# Mutating a minibinder against CutA

The site on CutA, a divalent-cation tolerance protein from Pseudomonadota, posed a problem of mixed chemistry. Its helices and loops presented small nonpolar side chains among polar groups, and burying a polar group costs energy unless something replaces the water around it.

Target sequence: MRDYLLILCNCPDEATATAISTQLLQQRLVACVNRLPAVQSSYIWQGKLEQAVEIQLQLKAPKRNFTAIEQAISAIHPYAVPEIIAVEFCQLNQAYAAWINEVTCD

Starting minibinder, 87 residues: SNLGEEERQRRLAERLTPIARAIVERFKNSPDENARIPAALLGSIADALAKGRLTREMFLKKVENTIAKVTPPELAAALREIVAAGQ

The predicted pose of the binder on its target:
Amino acid sequence: MRDYLLILCNCPDEATATAISTQLLQQRLVACVNRLPAVQSSYIWQGKLEQAVEIQLQLKAPKRNFTAIEQAISAIHPYAVPEIIAVEFCQLNQAYAAWINEVTCD
Amino acid sequence: SNLGEEERQRRLAERLTPIARAIVERFKNSPDENARIPAALLGSIADALAKGRLTREMFLKKVENTIAKVTPPELAAALREIVAAGQ
């Protein structure tokens, strides 16, 4: 069985989310992008509590595409170190796995 | 030194941020998506620079990366001028 990832990336605005989503789908690197609006983000930056409303992209893709996905996101994302993290699927239905393979295959 | 590098970074942000924001204002309401999206990205990149979240090298690379084949020539030229000015 091939390995598949759920990849998470938080974007500071709609333009970033749209640019990343469009490029990844057009390059056939991901099968699907879910966009969660209005994600509340909190973190410490340079010793200070920062808060922002962000947009979370949830990407479904074959594991083999992670490096290319990371490179594409990093090129577009306005942050020096964007959040790009992944969780491997423990289980997924075979028809969905086949669909992921089909739409990300050249 | 580190203090000299921080001062150069501050001067860069002070010089380039207004130029970037003027370009954003010029194109943010364009009916052409191929202008609006790169202009909005420039705004986000400029904000990151102003907040000290990008080095000069990272900023210039990200601005350059907003330029695509479909980017209107007038905007592409303005983006390249920012890259040149930040060298």
């Amino acid at each position: 069985m091939r390995d598949y990832l759920l990849i998470l990336c938080n974007c500071p605005d709609e333009a970033t989310a749209t640019a990343i989503s469009t490029q990844l789908l057009q390059q056939r690197l991901v099968a699907c992008v879910n966009r969660l609006p209005a994600v509340q983000s909190s973190y410490i930056w340079q010793g200070k509590l920062e808060q922002a409303v962000e947009i979370q992209l949830q990407l479904k893709a074959p594991k083999r595409n992670f490096t290319a996905i990371e490179q594409a996101i990093s090129a577009i994302h306005p942050y020096a170190v964007p959040e790009i993290i992944a969780v491997e699927f423990c289980q997924l239905n075979q028809a969905y796995a086949a669909w992921i393979n089909e739409v990300t295959c050249d | 030194s580190n203090l000299g590098e921080e001062e150069r970074q501050r001067r860069l942000a002070e010089r380039l941020t207004p130029i970037a924001r003027a370009i954003v204002e010029r194109f943010k309401n364009s009916p052409d998506e191929n202008a609006r999206i790169p202009a909005a990205l420039l705004g986000s990149i400029a904000d990151a620079l102003a907040k000290g979240r990008l080095t000069r090298e990272m900023f210039l690379k990200k601005v350059e990366n907003t330029i695509a084949k479909v980017t209107p020539p007038e905007l592409a030229a303005a983006l390249r001028e920012i890259v040149a000015a930040g060298q």

The structures and binding effects described here, however plausible, were computed and not measured. Each mutant was made from, and compared with, the working design, meaning the best so far. Target residues are labelled as such, and all others belong to the binder.

## Threonine in place of Asn65

Asn65, in helix 3, hydrogen-bonded to the backbone of target Ala75. Where threonine replaced it, predicted affinity was preserved, and the working design stayed unchanged. Thr65 rested against that alanine, while Ile37 gained contact with target Thr18 and Ala19, and Lys69 bonded to target Gln23. These gains may have offset the lost hydrogen bond.

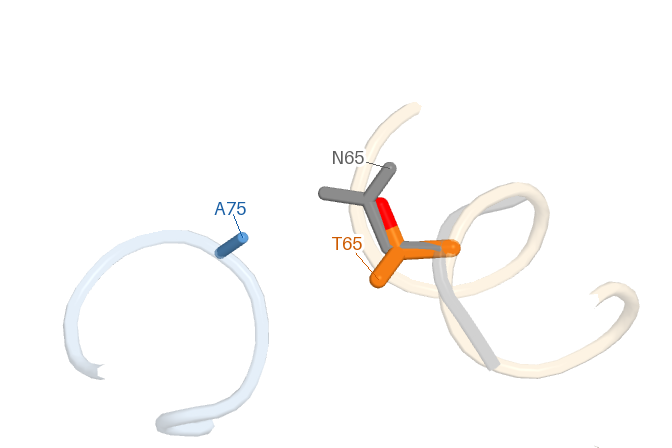
Threonine (orange) in place of Asn65 (gray), with target Ala75 (blue). Only one of the repeated predictions is pictured each time, with dashes for its possible hydrogen bonds; the text counts only contacts that most of the models share.

## Tyrosine in place of Lys62

Lys62, in helix 3, hydrogen-bonded to the target backbone at Ser74, His77 and Tyr79, and lay against target His77 and Pro78. What tyrosine did to predicted binding was weaken it. The mutant could not be placed reliably and was dropped. A single hydroxyl probably could not replace an ammonium group serving three backbone oxygens.

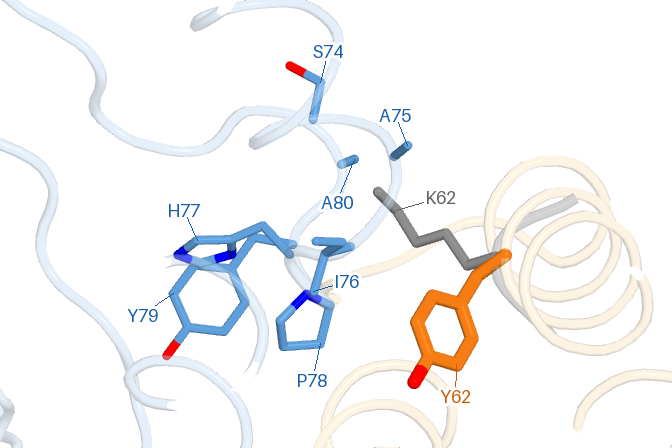
Tyrosine in place of Lys62, overlaid on the earlier pose, with target Ser74 through Ala80.

## Valine in place of Leu54

Leu54, in a loop, touched target Tyr79 and Ala80. The computed outcome of valine here was an equally stable complex, and leucine stayed. The shorter side chain only grazed the target, but Ala48 met target Tyr79 and Arg53 formed a backbone-to-backbone hydrogen bond with target Ala80, perhaps compensating.

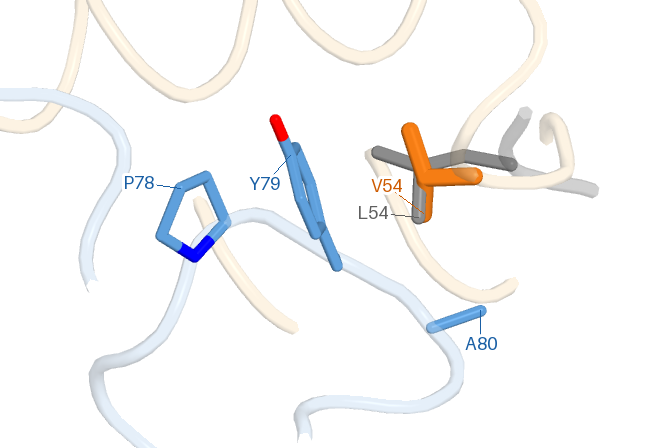
Valine in place of Leu54, with target Pro78, Tyr79 and Ala80.

## Arginine in place of Ala48

Ala48, in helix 2, scarcely reached target Pro78. Where arginine replaced it, predicted affinity climbed, and this became the working design. Arg48 lay against target Pro78 and Tyr79, suggesting that its long hydrocarbon stem covered rings that alanine left exposed. Elsewhere, Ile37 gained target Thr18 and Ala19, while Arg53 lost a hydrogen bond to target Tyr43.

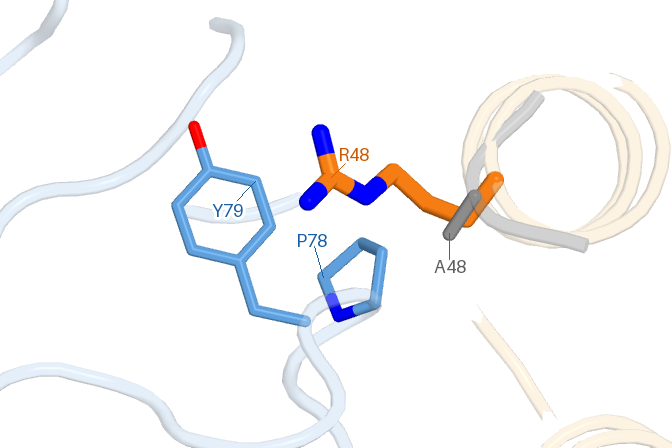
Arginine in place of Ala48, with target Pro78 and Tyr79.

## Glutamine, tryptophan and valine in place of Leu54, Lys62 and Asn65

Leu54 touched target Ala80, Lys62 made its three backbone bonds, and Asn65 bonded to target Ala75. What these mutations did to predicted binding was weaken it greatly, and they were discarded. No dependable pose emerged. Losing both polar side chains from helix 3 was a plausible cause, though the effects could not be separated.

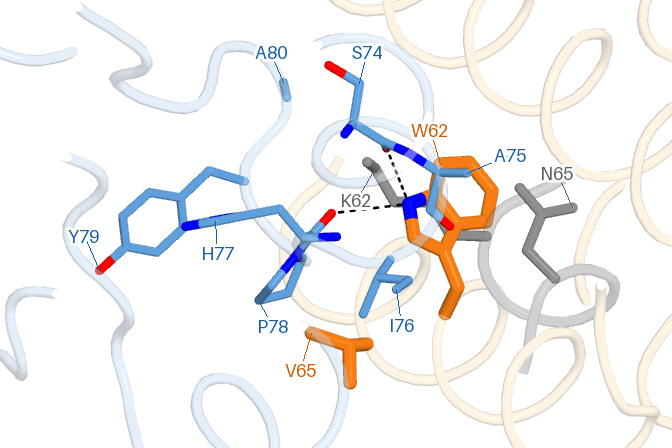
Tryptophan and valine in place of Lys62 and Asn65, with target Ser74 through Ala80.

## Phenylalanine in place of Leu41

Leu41, in helix 2, sat against target Thr16 and Ile76. The modelled outcome of phenylalanine here was a severely destabilized complex, so leucine remained. The mutant had no trustworthy placement, possibly because a rigid ring could not fit where leucine bridged two target helices.

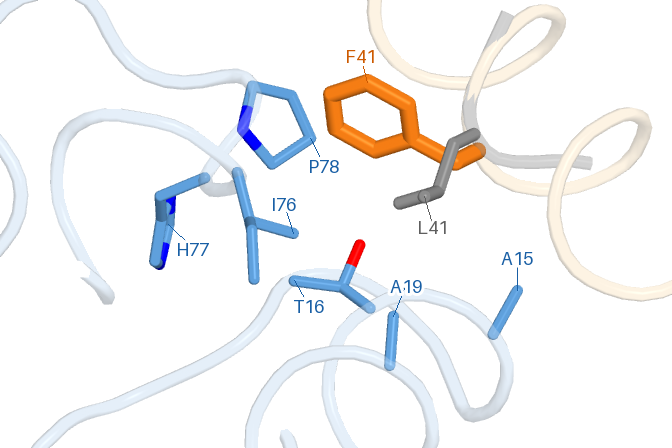
Phenylalanine in place of Leu41, overlaid on the earlier pose, with target residues including Thr16, Ala19 and Ile76.

## Isoleucine in place of Lys69

Lys69, in helix 3, had no lasting contact with the target. Where isoleucine replaced it, predicted affinity climbed sharply, and the mutation was carried forward. Ile69 nestled against target Gln23 and Ile76. A compact, branched hydrocarbon probably buried this surface more readily than a flexible, charged lysine could.

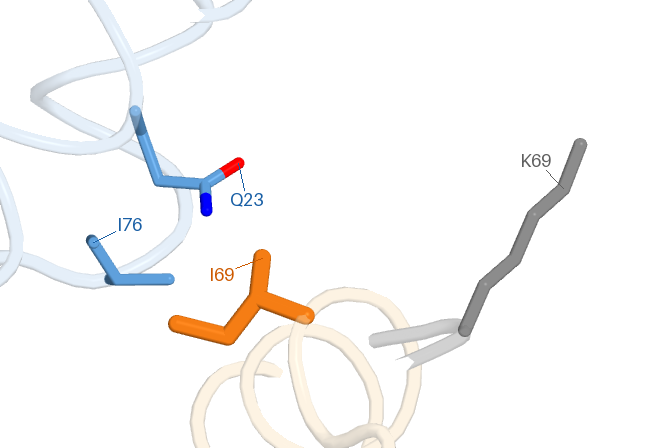
Isoleucine in place of Lys69, with the old binder overlaid on the new pose beside target Gln23 and Ile76.

## Phenylalanine in place of Pro38

Pro38, in helix 2, also lacked a consistent partner. What phenylalanine did to predicted binding was strengthen it, and it joined the working design. Both Phe38 and Leu41 now touched target Ala19, although Arg53 left target Trp45. The ring likely helped by covering the alanine's methyl group, and removing proline may also have steadied the helix.

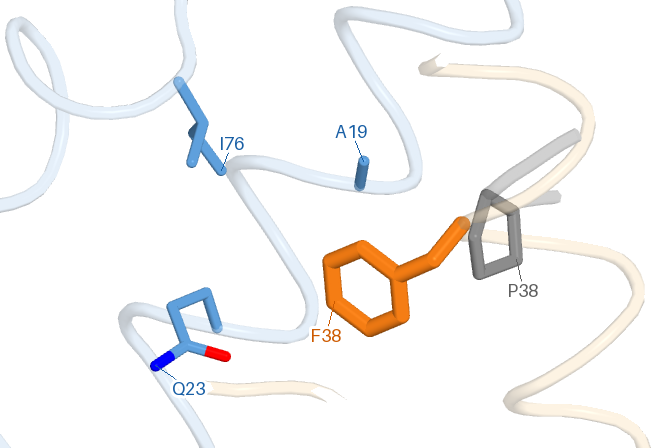
Phenylalanine in place of Pro38, with target Ala19, Gln23 and Ile76.

## Glycine, leucine and leucine in place of Ile37, Ile45 and Arg53

In helix 2, Ile37 touched target Thr18 and Ala19, and Ile45 touched target Pro78. The loop residue Arg53 formed a salt bridge with target Glu50. The computed outcome of the three mutations was a much less stable complex, and none was kept. Leu45 preserved its predecessor's contact, but Gly37 and Leu53 hardly met the target. Phe38 and Leu41 both lost target Ala19. Lost packing and charge pairing probably outweighed a new bond from Arg48 to the backbone of target Pro78.

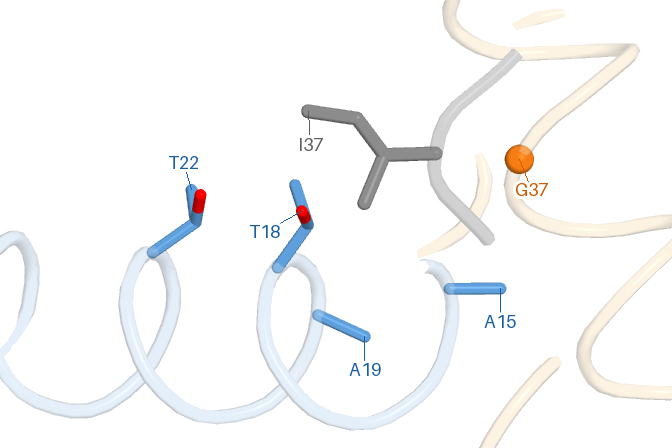
Glycine in place of Ile37, with target Ala15, Thr18, Ala19 and Thr22.

## Glutamate in place of Met58

Met58, in helix 3, leaned on target Ala80. Where glutamate replaced it, predicted affinity held level, and methionine stayed. Glu58 only brushed that alanine, suggesting that this contact contributed little and that the charge could remain in water.

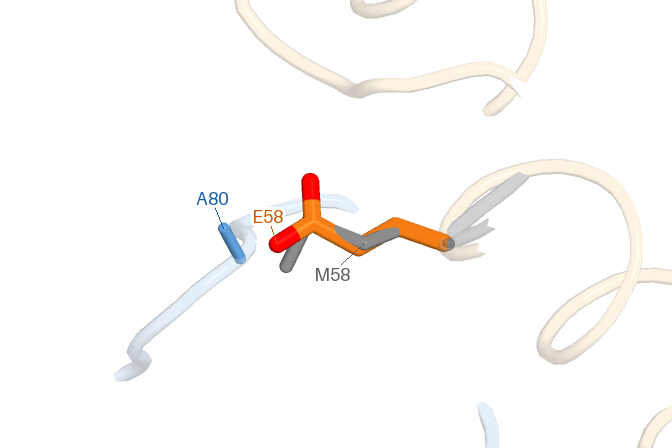
Glutamate in place of Met58, with target Ala80.

## Arginine, lysine and alanine in place of Ile45, Arg53 and Lys62

Ile45 touched target Pro78, Arg53 paired with target Glu50, and Lys62 held the target backbone. What these mutations did to modelled binding was weaken it drastically, and they were set aside. Arg45 bonded to the backbone of target Ile76, but Lys53 lost the salt bridge, Ala62 made almost no contact, and Leu41 shed much of its packing. One new bond apparently could not repay these combined losses.

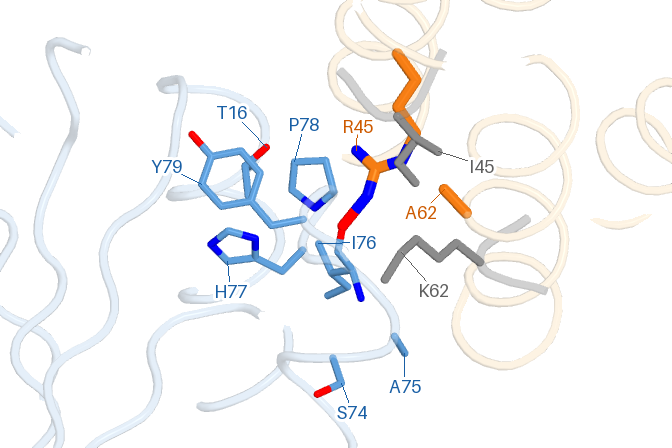
Alanine and arginine in place of Lys62 and Ile45, with target Thr16 and Ser74 through Tyr79.

## Phenylalanine, valine and lysine in place of Ala40, Leu41 and Ser44

Along helix 2, Ala40 skimmed target Ala15, and Leu41 contacted target Thr16, Ala19, Ile76 and Pro78. Ser44 hydrogen-bonded to target Asp13 and touched the same proline. The predicted outcome was a strongly destabilized complex, and the mutant was dropped. Its pose was uncertain. Shortening the leucine or crowding the serine's position could have been responsible.

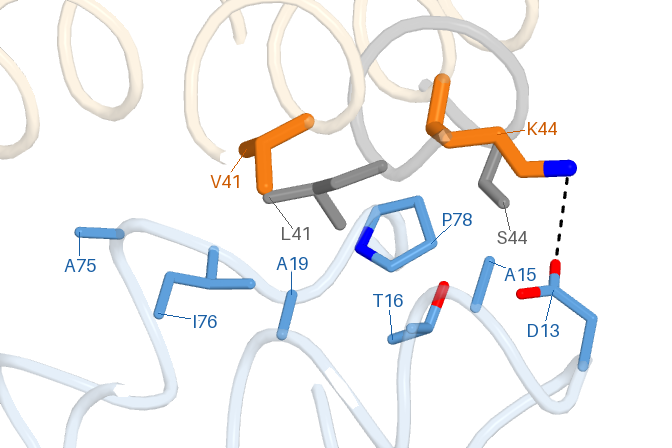
Valine and lysine in place of Leu41 and Ser44, with target residues including Asp13, Thr16, Ile76 and Pro78.

## Tyrosine in place of Asn65

Asn65 still touched target Ala75 and bonded to its backbone. Where tyrosine replaced it, predicted affinity fell, so asparagine remained. Tyr65 lay against target Ala75 and Ile76, while Ile69 lost target Ile76 and Lys62 lost target Pro78. Since threonine had been tolerated without the hydrogen bond, crowding by the ring was the likelier explanation.

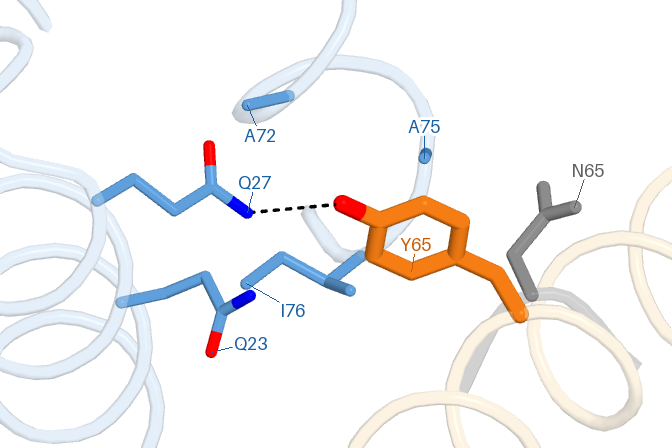
Tyrosine in place of Asn65, with target residues including Gln23, Ala75 and Ile76.

## Aspartate, leucine and leucine in place of Asn34, Lys62 and Val83

Asn34, in helix 2, grazed target Thr22 and Gln26. Lys62 made its backbone bonds, and Val83, in helix 4, had no regular target partner. What the three mutations did to predicted binding was weaken it, and none was retained. Asp34 hydrogen-bonded to target Gln26, Leu62 touched target Ile76 and Pro78, and Leu83 remained unengaged. Leu41, Ser44 and Ile45 all lost target Pro78, which, with the missing lysine bonds, may explain the decline.

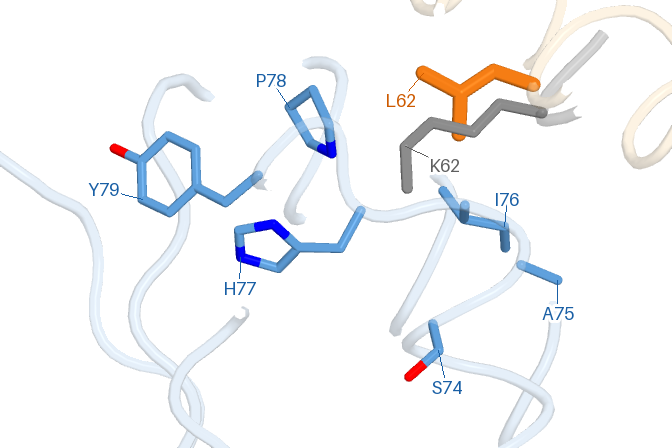
Leucine in place of Lys62, with target Ser74 through Tyr79.

## Methionine, proline and serine in place of Arg48, Arg56 and Pro72

Arg48 covered target Pro78 and Tyr79, whereas Arg56 in helix 3 and Pro72 in a loop made no persistent target contact. The computed outcome was a more stable complex, and all three mutations were carried forward. Met48 kept both contacts and added target Pro12, though Lys62 lost target Pro78. Pro56 and Ser72 stayed off the interface. Methionine's flexible, nonpolar chain plausibly suited these rings, but the other mutations may have helped through the binder's fold.

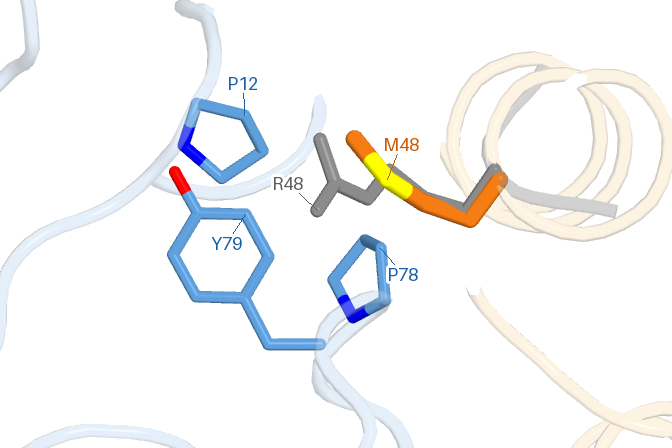
Methionine in place of Arg48, with target Pro12, Pro78 and Tyr79.

## Arginine in place of Ala40

Ala40 made only glancing contact with target Ala15. Where arginine replaced it, predicted affinity was preserved, and alanine stayed. Arg40 engaged the target no further, so its extra length probably extended into solvent.

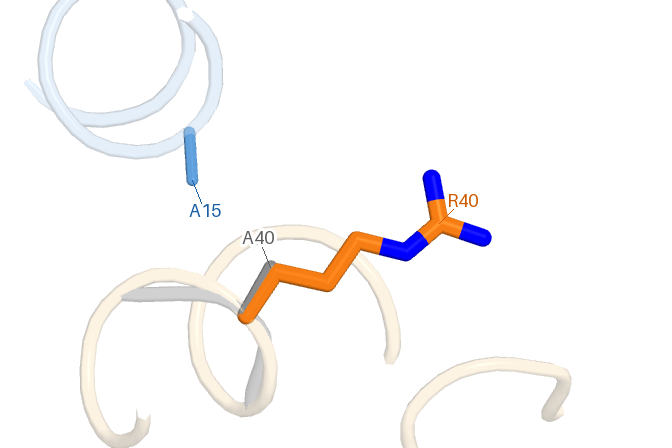
Arginine in place of Ala40, with target Ala15.

## Leucine in place of Lys62

Lys62 retained its three backbone bonds and rested on target His77. What leucine alone did to predicted binding was weaken it severely, and lysine stayed. No reliable pose was found, consistent with a hydrocarbon's inability to satisfy backbone oxygens. The contacts did not explain why the earlier mutant containing Leu62 had suffered less.

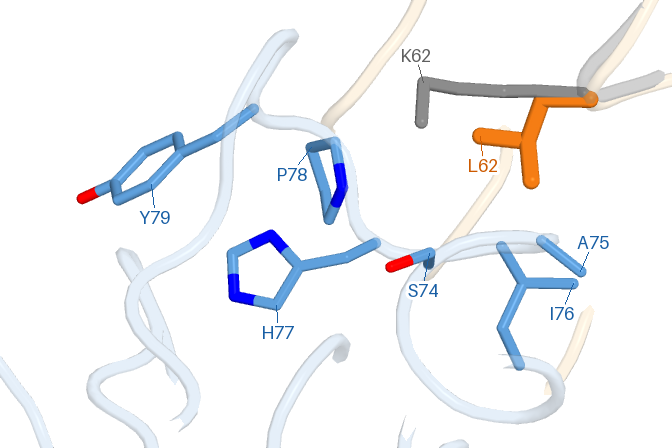
Leucine in place of Lys62, overlaid on the earlier pose, with target Ser74 through Tyr79.

## Asparagine in place of Lys62

This mutation exchanged the same backbone-bonding lysine for a short, neutral amide. The modelled outcome was a far less stable complex, and the mutant was rejected. Asn62 merely skimmed target Ala75 through Pro78. Leu41, Ser44 and Ile45 lost that proline, although Ile37 gained target Thr22. Polarity seemed insufficient without lysine's reach and charge.

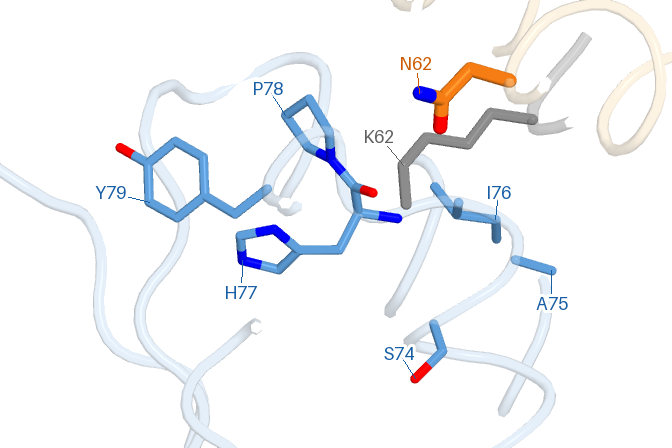
Asparagine in place of Lys62, with target Ser74 through Tyr79.

## The final design and what CutA asked of a binder

The best design carried phenylalanine in place of Pro38, methionine in place of Ala48, proline in place of Arg56, isoleucine in place of Lys69 and serine in place of Pro72. It was predicted to bind far better than the start, with a confidently modelled interface.

Final sequence: SNLGEEERQRRLAERLTPIARAIVERFKNSPDENARIFAALLGSIADMLAKGRLTPEMFLKKVENTIAIVTSPELAAALREIVAAGQ

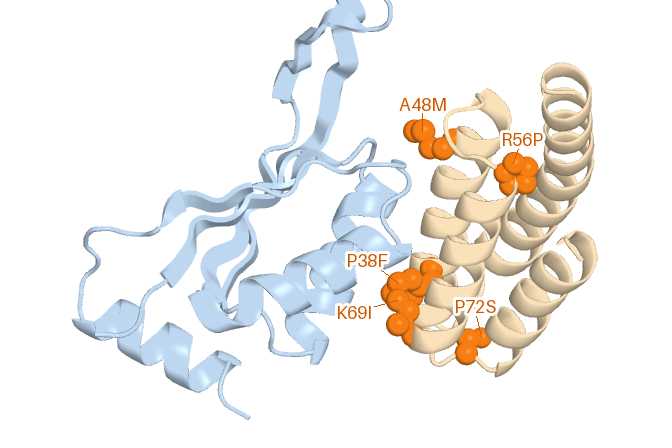
The final complex, with the target pale blue, the binder pale orange and side chains that differ from the start as orange spheres.

The predictions favored a polar anchor surrounded by fitted nonpolar packing. The anchor was Lys62, bonded to the target backbone at Ser74, His77 and Tyr79, and every mutant lacking it fared worse. Around it, they favored leucine at 41 between the target helices, isoleucine at 37 and phenylalanine at 38 over target Ala19, and isoleucine at 69 against target Gln23 and Ile76. Ile45 and a long side chain at 48 covered target Pro78. Ser44 and Arg53 supplied partners for target Asp13 and Glu50, though neither was mutated alone.

Positions 40, 54 and 58 tolerated the single mutations tried. The predictions argued against replacing Lys62 or putting aromatic bulk at 41 or 65. Larger side chains paid off at 38 and 48, where the original residues had fallen short of nearby nonpolar surface.